Reshaping a minibinder against a Sphingomonadaceae polyketide cyclase / dehydrase

The starting design is a helical, 74-residue minibinder set against a Sphingomonadaceae protein of the polyketide cyclase / dehydrase and lipid transport family.

Target, possibly a single domain: MPAIKKHAQATINRSADDIWARIGNFADISWIPGTEPQNCTMNGNLRSVTKDAWSFNLVQRLTEHDDKRHTYSYDLPEPISFESIAGPGKIVHVLNGTLTVTPTGESQSHVTWDLEAEDFIAGGAFVEYQLALDTVKAELEG

Starting binder: MEEIDREEAAEKLRRVIEKYPDEEEIADYIDDVLNDPDFLEALRFLGLFPGDVYDDAKILARFLERALRELESE

Backbone model:
């Protein structure tokens, strides 16, 4: 099956620069629920994320990062086995993301997080992406 | 080991939401939510690990709402 595209989004009542200061560093995932700084390491453009519950490292490769346009993108440098939770043959070959902040006013911006992923993880990944945007919206606006 | 389909996963999440319908009940019973077999099976369908979900009641309530919407969308 071809990879499935999903689109998470939020309108946040802050300037694009303020939002980007919080979410625009690929190496800093502390704004994402369920993550801790000690579980995230960088080796060049590769970000490795771990959790105690995982039998693998999630390694993602930064492929584009433009602080002026408020956007970054990443992909998988190596396939990841999800067989431990999704069953035999469930290998993730595609998990691409693009995070972008677009100003819509002086103190309002639209945040998008575009995802392309294998069909068996695309729904869950979208839920996590959308939850992260909801959470950072509440954080920044509260 | 039988795999469930999308409608079964959605039904399982509806049952979780019926048991814990608001943030206060989620907070009171958060360990029960996180270990509920219906919740765990729905996570499995979505390709998520149990450790991907926070033990924060606000976040978990948002998760449940977003996950059900995703399962019900076609």
């Amino acid at each position: 099956m071809p990879a499935i595209k999903k689109h998470a989004q939020a309108t946040i009542n802050r300037s694009a620069d303020d939002i980007w200061a919080r979410i625009g560093n690929f190496a800093d995932i502390s704004w994402i629920p369920g993550t801790e700084p000690q579980n995230c390491t960088m080796n060049g453009n590769l970000r490795s994320v771990t959790k105690d519950a995982w039998s693998f490292n999630l390694v993602q490769r930064l492929t584009e990062h433009d602080d002026k346009r408020h956007t970054y993108s990443y992909d998988l440098p190596e396939p990841i086995s999800f067989e431990s939770i999704a069953g035999p043959g469930k290998i993730v070959h595609v998990l691409n993301g693009t995070l972008t902040v677009t100003p819509t006013g002086e103190s309002q911006s639209h945040v998008t997080w575009d995802l392309e992923a294998e069909d068996f993880i695309a729904g869950g990944a979208f839920v996590e992406y959308q939850l992260a945007l909801d959470t950072v919206k509440a954080e920044l606006e509260g | 080991m039988e795999e469930i389909d999308r409608e079964e996963a959605a039904e399982k999440l509806r049952r979780v939401i019926e048991k814990y319908p608001d943030e206060e009940e989620i907070a009171d019973y958060i360990d029960d939510v996180l270990n509920d077999p219906d919740f765990l099976e729905a996570l499995r369908f979505l390709g998520l690990f149990p450790g991907d979900v926070y033990d924060d009641a606000k976040i978990l309530a948002r998760f449940l709402e977003r996950a059900l919407r995703e399962l019900e969308s076609e």

The binder's fourth helix lies along the target helix spanning G123 to T135, with salt bridges from binder R66 and E70 to target D134 and K6. Its third helix and the following loop reach target G124, I85, W54 and P33. All structures here are computed, and every statement about binding is a prediction from a modeled interface, not a measurement. Each step makes swaps in the template, the best binder so far, which stays the same unless a variant outscores it.

What happens with R44D and Y54I? The variant scores below the template. Binder R44 hydrogen-bonds to the backbone of target I85, while the short aspartate finds no steady partner. Isoleucine only grazes target P33 and G34, where the tyrosine ring packs, and binder F49 loses target F56. Either swap could be responsible.

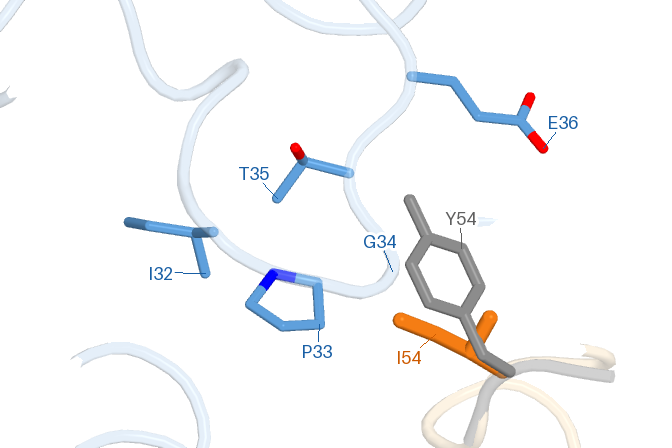
Y54I near target P33 and G34, with the old side chain gray, the new one orange and target residues blue. In every panel, a dashed line is a polar contact in that particular model; the discussion ignores those that don't recur across predictions.

How do D52W and I59S fare? They are predicted to weaken binding sharply, and no reliable pose emerges. Tryptophan cannot reproduce binder D52's salt bridge to target K51, and serine offers little of the nonpolar surface that I59 sets against target P33 and L131. Both losses may matter.

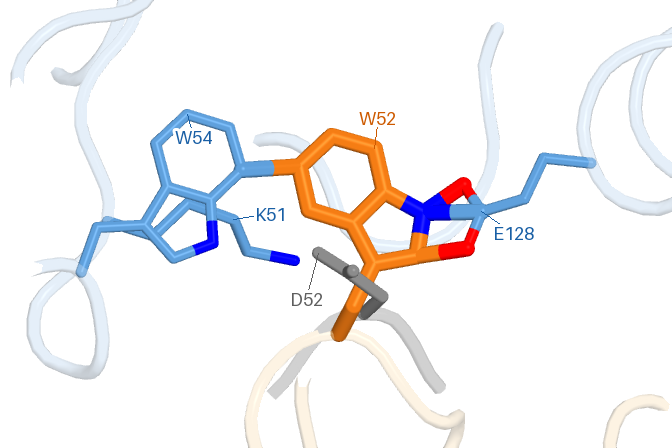
D52W beside target K51, W54 and E128.

What about L46W with F49A? This pair is predicted to diminish binding. Tryptophan still lies over target G123 and G124 and reaches V127, but leucine's backbone hydrogen bond to G124 disappears. Alanine gives up the ring's packing on target W54, F56 and I85. New salt bridges to target K90 and D134 apparently fail to compensate.

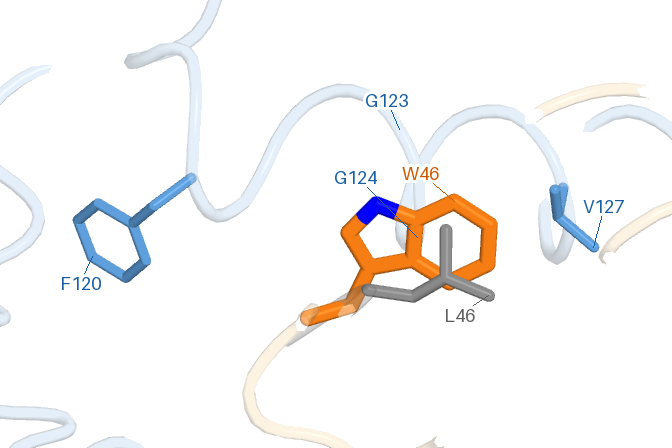
L46W beside target G123, G124 and V127.

Do E3G and R62K make a difference? The score is essentially unchanged, and the template stays. Binder E3 only brushes target A86, so glycine probably forfeits little. Lysine keeps arginine's positive charge and its packing on target L131, and also lies against D134.

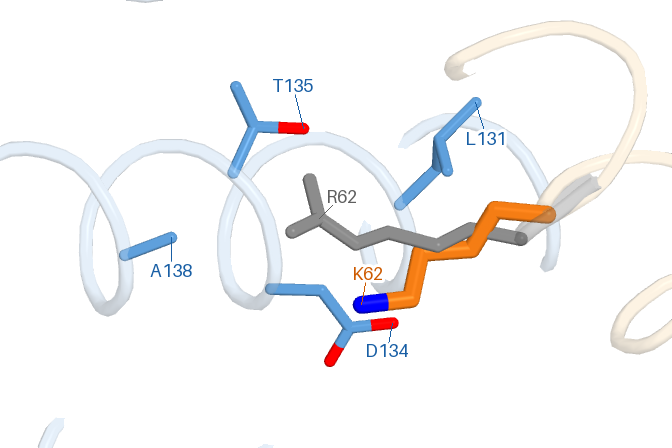
R62K near target L131, D134 and T135.

Where do F49K and D52E leave the design? It scores about level with the template, so neither is kept. Lysine's carbon chain still packs on target I85, with A53 replacing W54 and F56. Glutamate retains the hydrogen bond to target W54, though it loses the K51 salt bridge and approaches the like-charged E128. In this pose, neither original side chain seems essential.

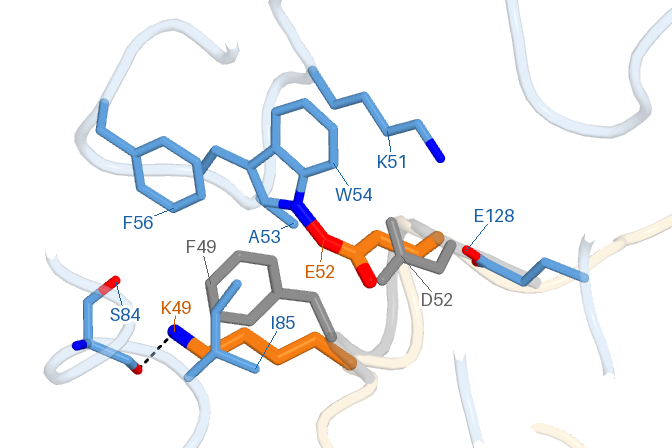
F49K and D52E among target K51, A53, W54, I85 and E128.

What comes of F49M and I59R? Predicted binding weakens. Methionine touches target A53 and I85, just as lysine does in the previous step. That points tentatively to arginine, which loses I59's packing on target L131 and scarcely reaches P33. A charged group plausibly suits this nonpolar patch poorly.

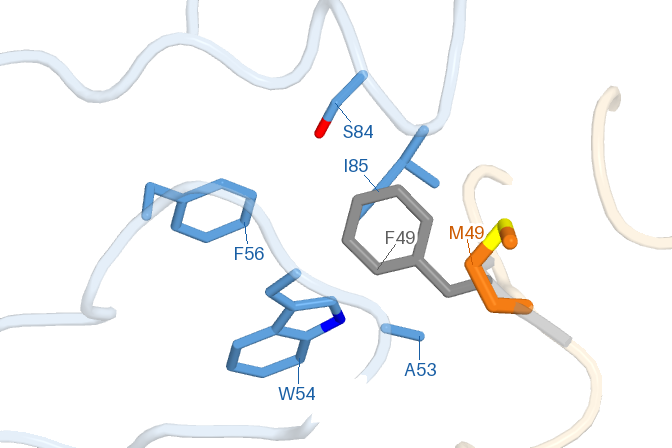
F49M near target A53, W54 and I85.

And G47F with V53D? The pair is predicted to strengthen binding and becomes the template. Glycine hardly meets the target, whereas phenylalanine packs among target F82, A86, K90, F120 and I121, a largely hydrophobic pocket. Aspartate replaces a valine with no steady contact, packing on target G34 and forming a salt bridge with K51, despite the nearby negative E36. Together they appear to outweigh the loss of binder L46's backbone hydrogen bond, though their shares cannot be separated.

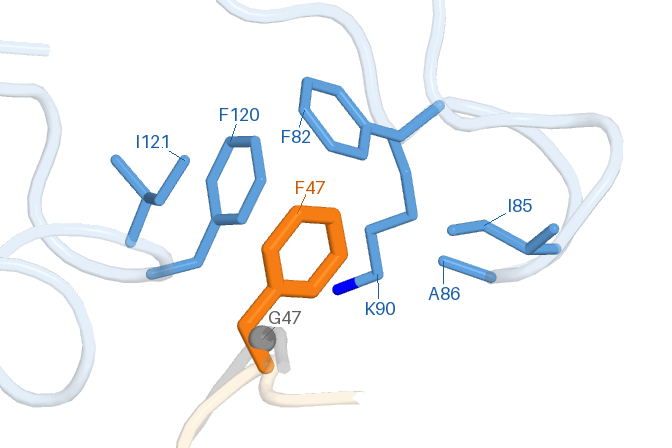
G47F among target F82, A86, K90, F120 and I121.

What is the effect of F47I and R62K? The variant scores far below the template and has no dependable pose. Isoleucine branches near the backbone and may fit poorly where the flat ring meets target F82 and F120. R62K was tolerated earlier, which casts suspicion on F47I, although binder R62 now has a hydrogen bond to target T135 at stake.

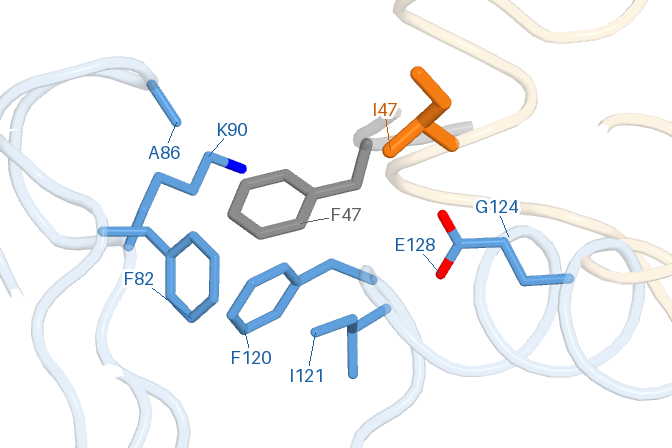
F47I near target F82, F120 and I121, with the variant laid onto the template's pose.

How does F47I do alongside E70L? Predicted binding is greatly diminished, and the model cannot place the binder with confidence. Besides the ring leaving its pocket, binder position 70 loses the charge that pairs with target K6. Leucine might still cover target G123 and V127, but it cannot form a salt bridge.

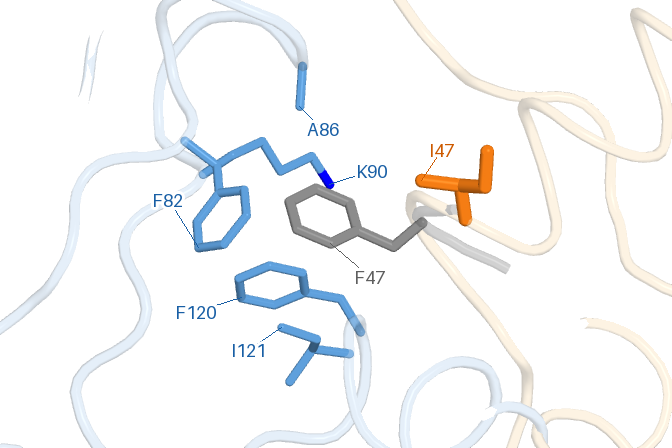
F47I near target F82, A86 and K90, with the variant overlaid on the template's pose.

What do R62S and R66H bring? They score well below the template. Serine barely reaches target L131 and loses the hydrogen bond to T135. Histidine shifts its packing from target Q130 to L131 and meets D134 with a hydrogen bond instead of a salt bridge. Removing both arginines leaves D134 without a positive partner, which may explain part of the drop.

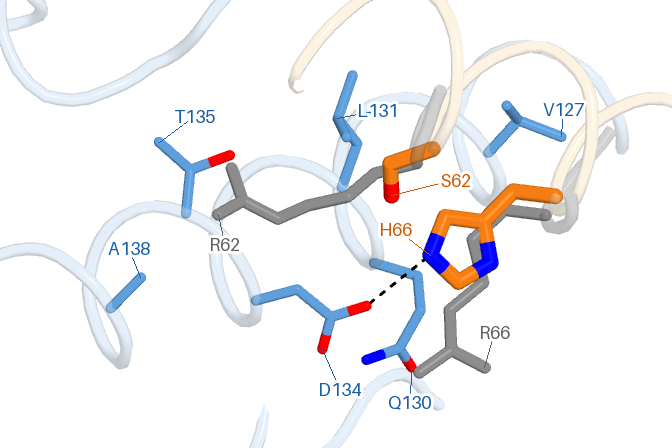
R62S and R66H facing target Q130, L131, D134 and T135.

How do F47Y and L48N turn out? The prediction is much weaker binding, with no trustworthy pose. Tyrosine keeps the ring but brings a hydroxyl to the mostly nonpolar pocket. Asparagine puts a polar amide where binder L48 packs on target G124 and E128. Burying either group without a partner could be costly.

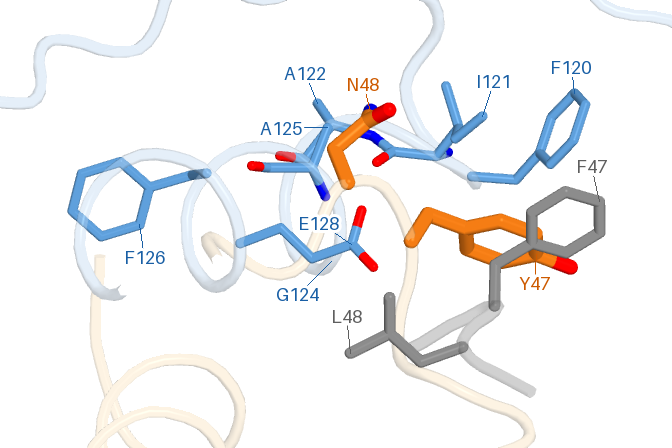
F47Y and L48N near target F120, I121, G124 and E128, with the variant laid onto the template's pose.

What about R66F and E70K? The design falls far below the template, and its placement is uncertain. Both swaps remove salt-bridging groups, those that pair with target D134 and K6. Lysine would also put a positive charge beside K6, so repulsion may add to the loss.

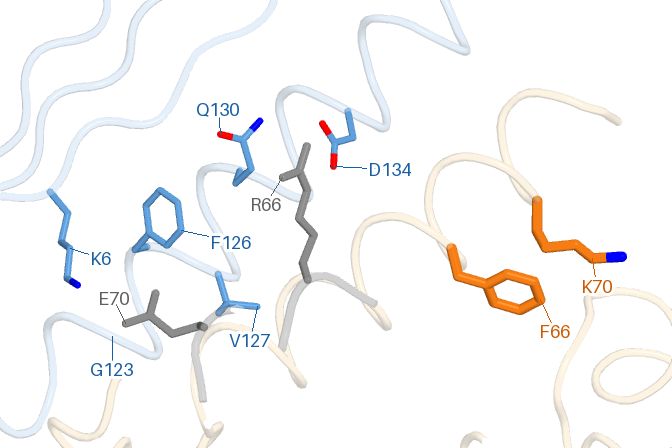
R66F and E70K near target K6, Q130 and D134, with the variant overlaid on the template's pose.

What follows from L46N and Y54L? They are predicted to diminish binding greatly, leaving no convincing pose. Asparagine makes binder L46's contact with target G124 polar. In this template, binder Y54 packs on target P33, G34 and L131 and hydrogen-bonds to E128, and leucine has neither the ring nor the hydroxyl for that double role. Either change might be the cause.

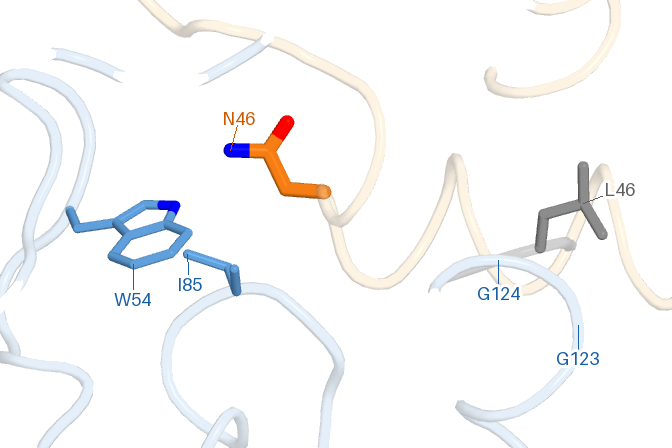
L46N near target G123 and G124, with the variant laid onto the template's pose.

Where do F63L and R66L lead? They are predicted to boost binding, and both enter the template. Binder L63 keeps target L131 but releases V127, which binder L48 now contacts. L66 packs on target Q130 and L131, while binder R62 takes over the salt bridge to D134, giving up its T135 hydrogen bond. Binder L46 regains its backbone bond to target G124. The leucines probably help enclose L131 while D134 keeps a partner.

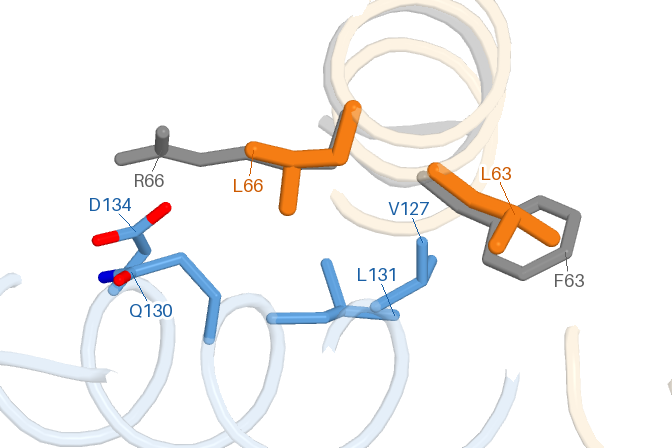
F63L and R66L beside target V127, Q130, L131 and D134.

How do F49K and R62K perform together? The variant scores below the template, although each swap appeared earlier in a neutral pair. K62 preserves the salt bridge to target D134, but K49 moves from target I85 and A86 to A53 and W54. Binder L46 loses its backbone bond, F47 loses target K90 and L48 loses target E128. The loop seems less well seated.

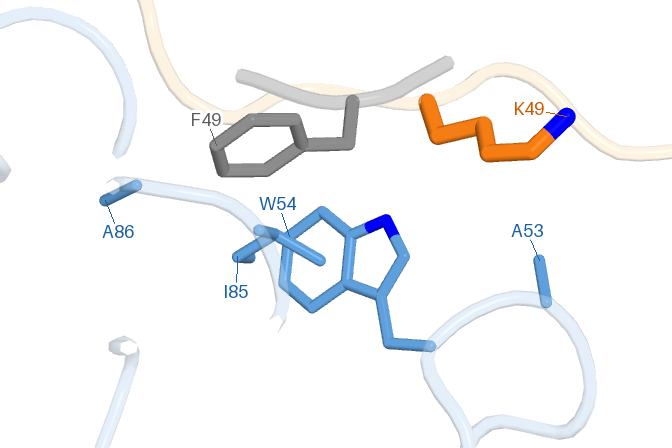
F49K among target A53, W54, I85 and A86.

What happens when F47I accompanies F49K? Predicted binding weakens severely, and no clear pose is found. Both of the loop's phenylalanines are gone: F47, whose pocket now includes target V92, and F49, which covers target I85 and A86. The drop exceeds the previous step's, suggesting a large cost at position 47.

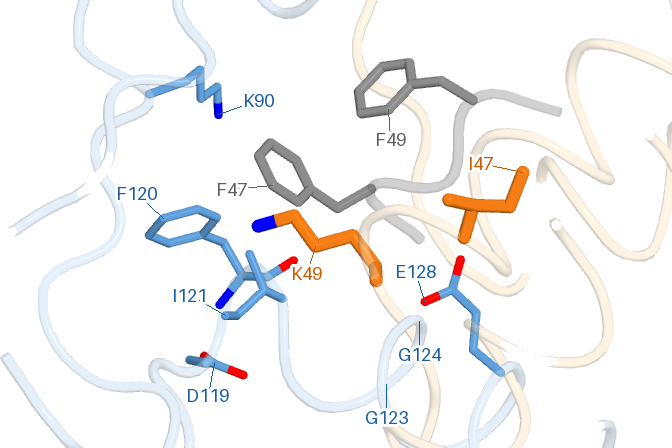
F47I and F49K near target K90, F120 and I121, with the variant overlaid on the template's pose.

And F47L with E74Q? This variant scores far below the template, without a secure pose. Binder E74 has no steady target contact, so the pocket swap is the likelier cause. Leucine is hydrophobic but may lack the reach and flat face needed against target F82 and F120.

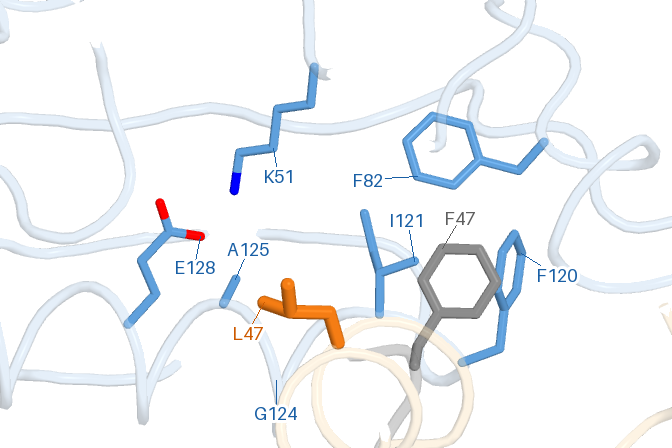
F47L near target F82, F120 and I121.

What do D53M and L63V do? They are predicted to weaken binding. Methionine packs on target P33 and G34 but forfeits the K51 salt bridge, and binder Y54 loses target G34 and L131. Valine still touches target L131, though it is smaller and less suited to a helix than leucine. Both could contribute.

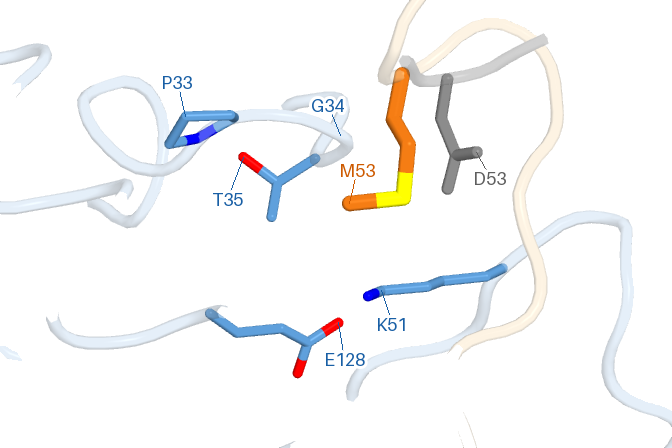
D53M near target P33, G34 and K51.

How do L46I and E74R fare? The pair scores far below the template, and the pose shifts. Isoleucine packs on target G124 without the backbone hydrogen bond, while binder L48 loses target G124 and E128, and F49 loses target A86. Position 74 makes no steady contact with either side chain. Isoleucine's branching may therefore be disturbing the close approach to the target helix, though a charge effect is possible.

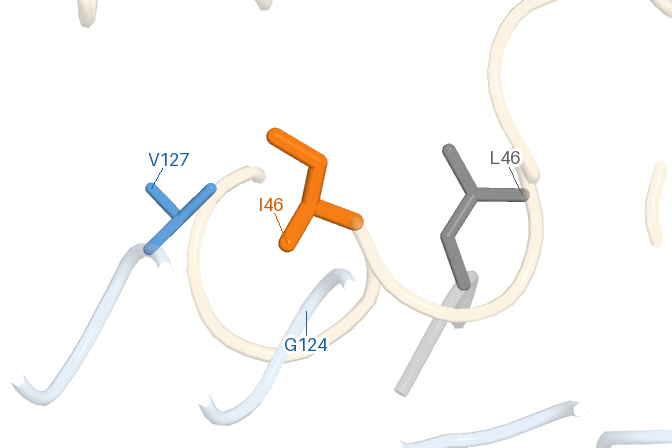
L46I near target G124 and V127, with the old binder laid onto the new pose.

The best design overall carries G47F, V53D, F63L and R66L. It scores far above the start and has a confidently predicted interface.

Final binder: MEEIDREEAAEKLRRVIEKYPDEEEIADYIDDVLNDPDFLEALRFLFLFPGDDYDDAKILARLLELALRELESE

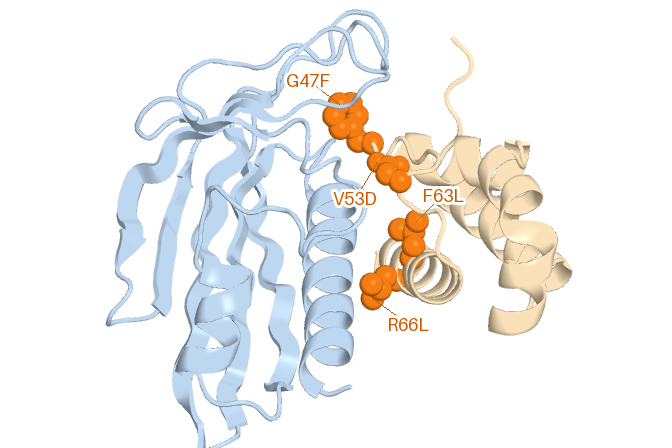
The final complex, with the target pale blue, the binder pale orange and side chains that differ from the start as orange spheres.

What does this target want from a binder? The predictions favor phenylalanine at binder position 47, in the pocket around target F82, F120 and I121. Every variant with isoleucine, leucine or tyrosine there scores far lower, though each carries a second swap. Nearby, they favor leucines at binder positions 46 and 48 against the target helix, and R44 bonded to the backbone of target I85. Binder F49 covers target I85 and A86, but its value seems to depend on the pose.

Around target L131, the predictions favor nonpolar packing from binder I59, L63 and L66, with the ring of Y54 also covering target P33 and G34 and its hydroxyl available to E128. They favor complementary charges as well: binder D53 for target K51, R62 for target D134 and E70 for target K6. They argue against polar side chains at binder positions 46, 48 and 59, a bulky or beta-branched residue at 46, and swaps that leave target D134 or K6 without an opposite charge.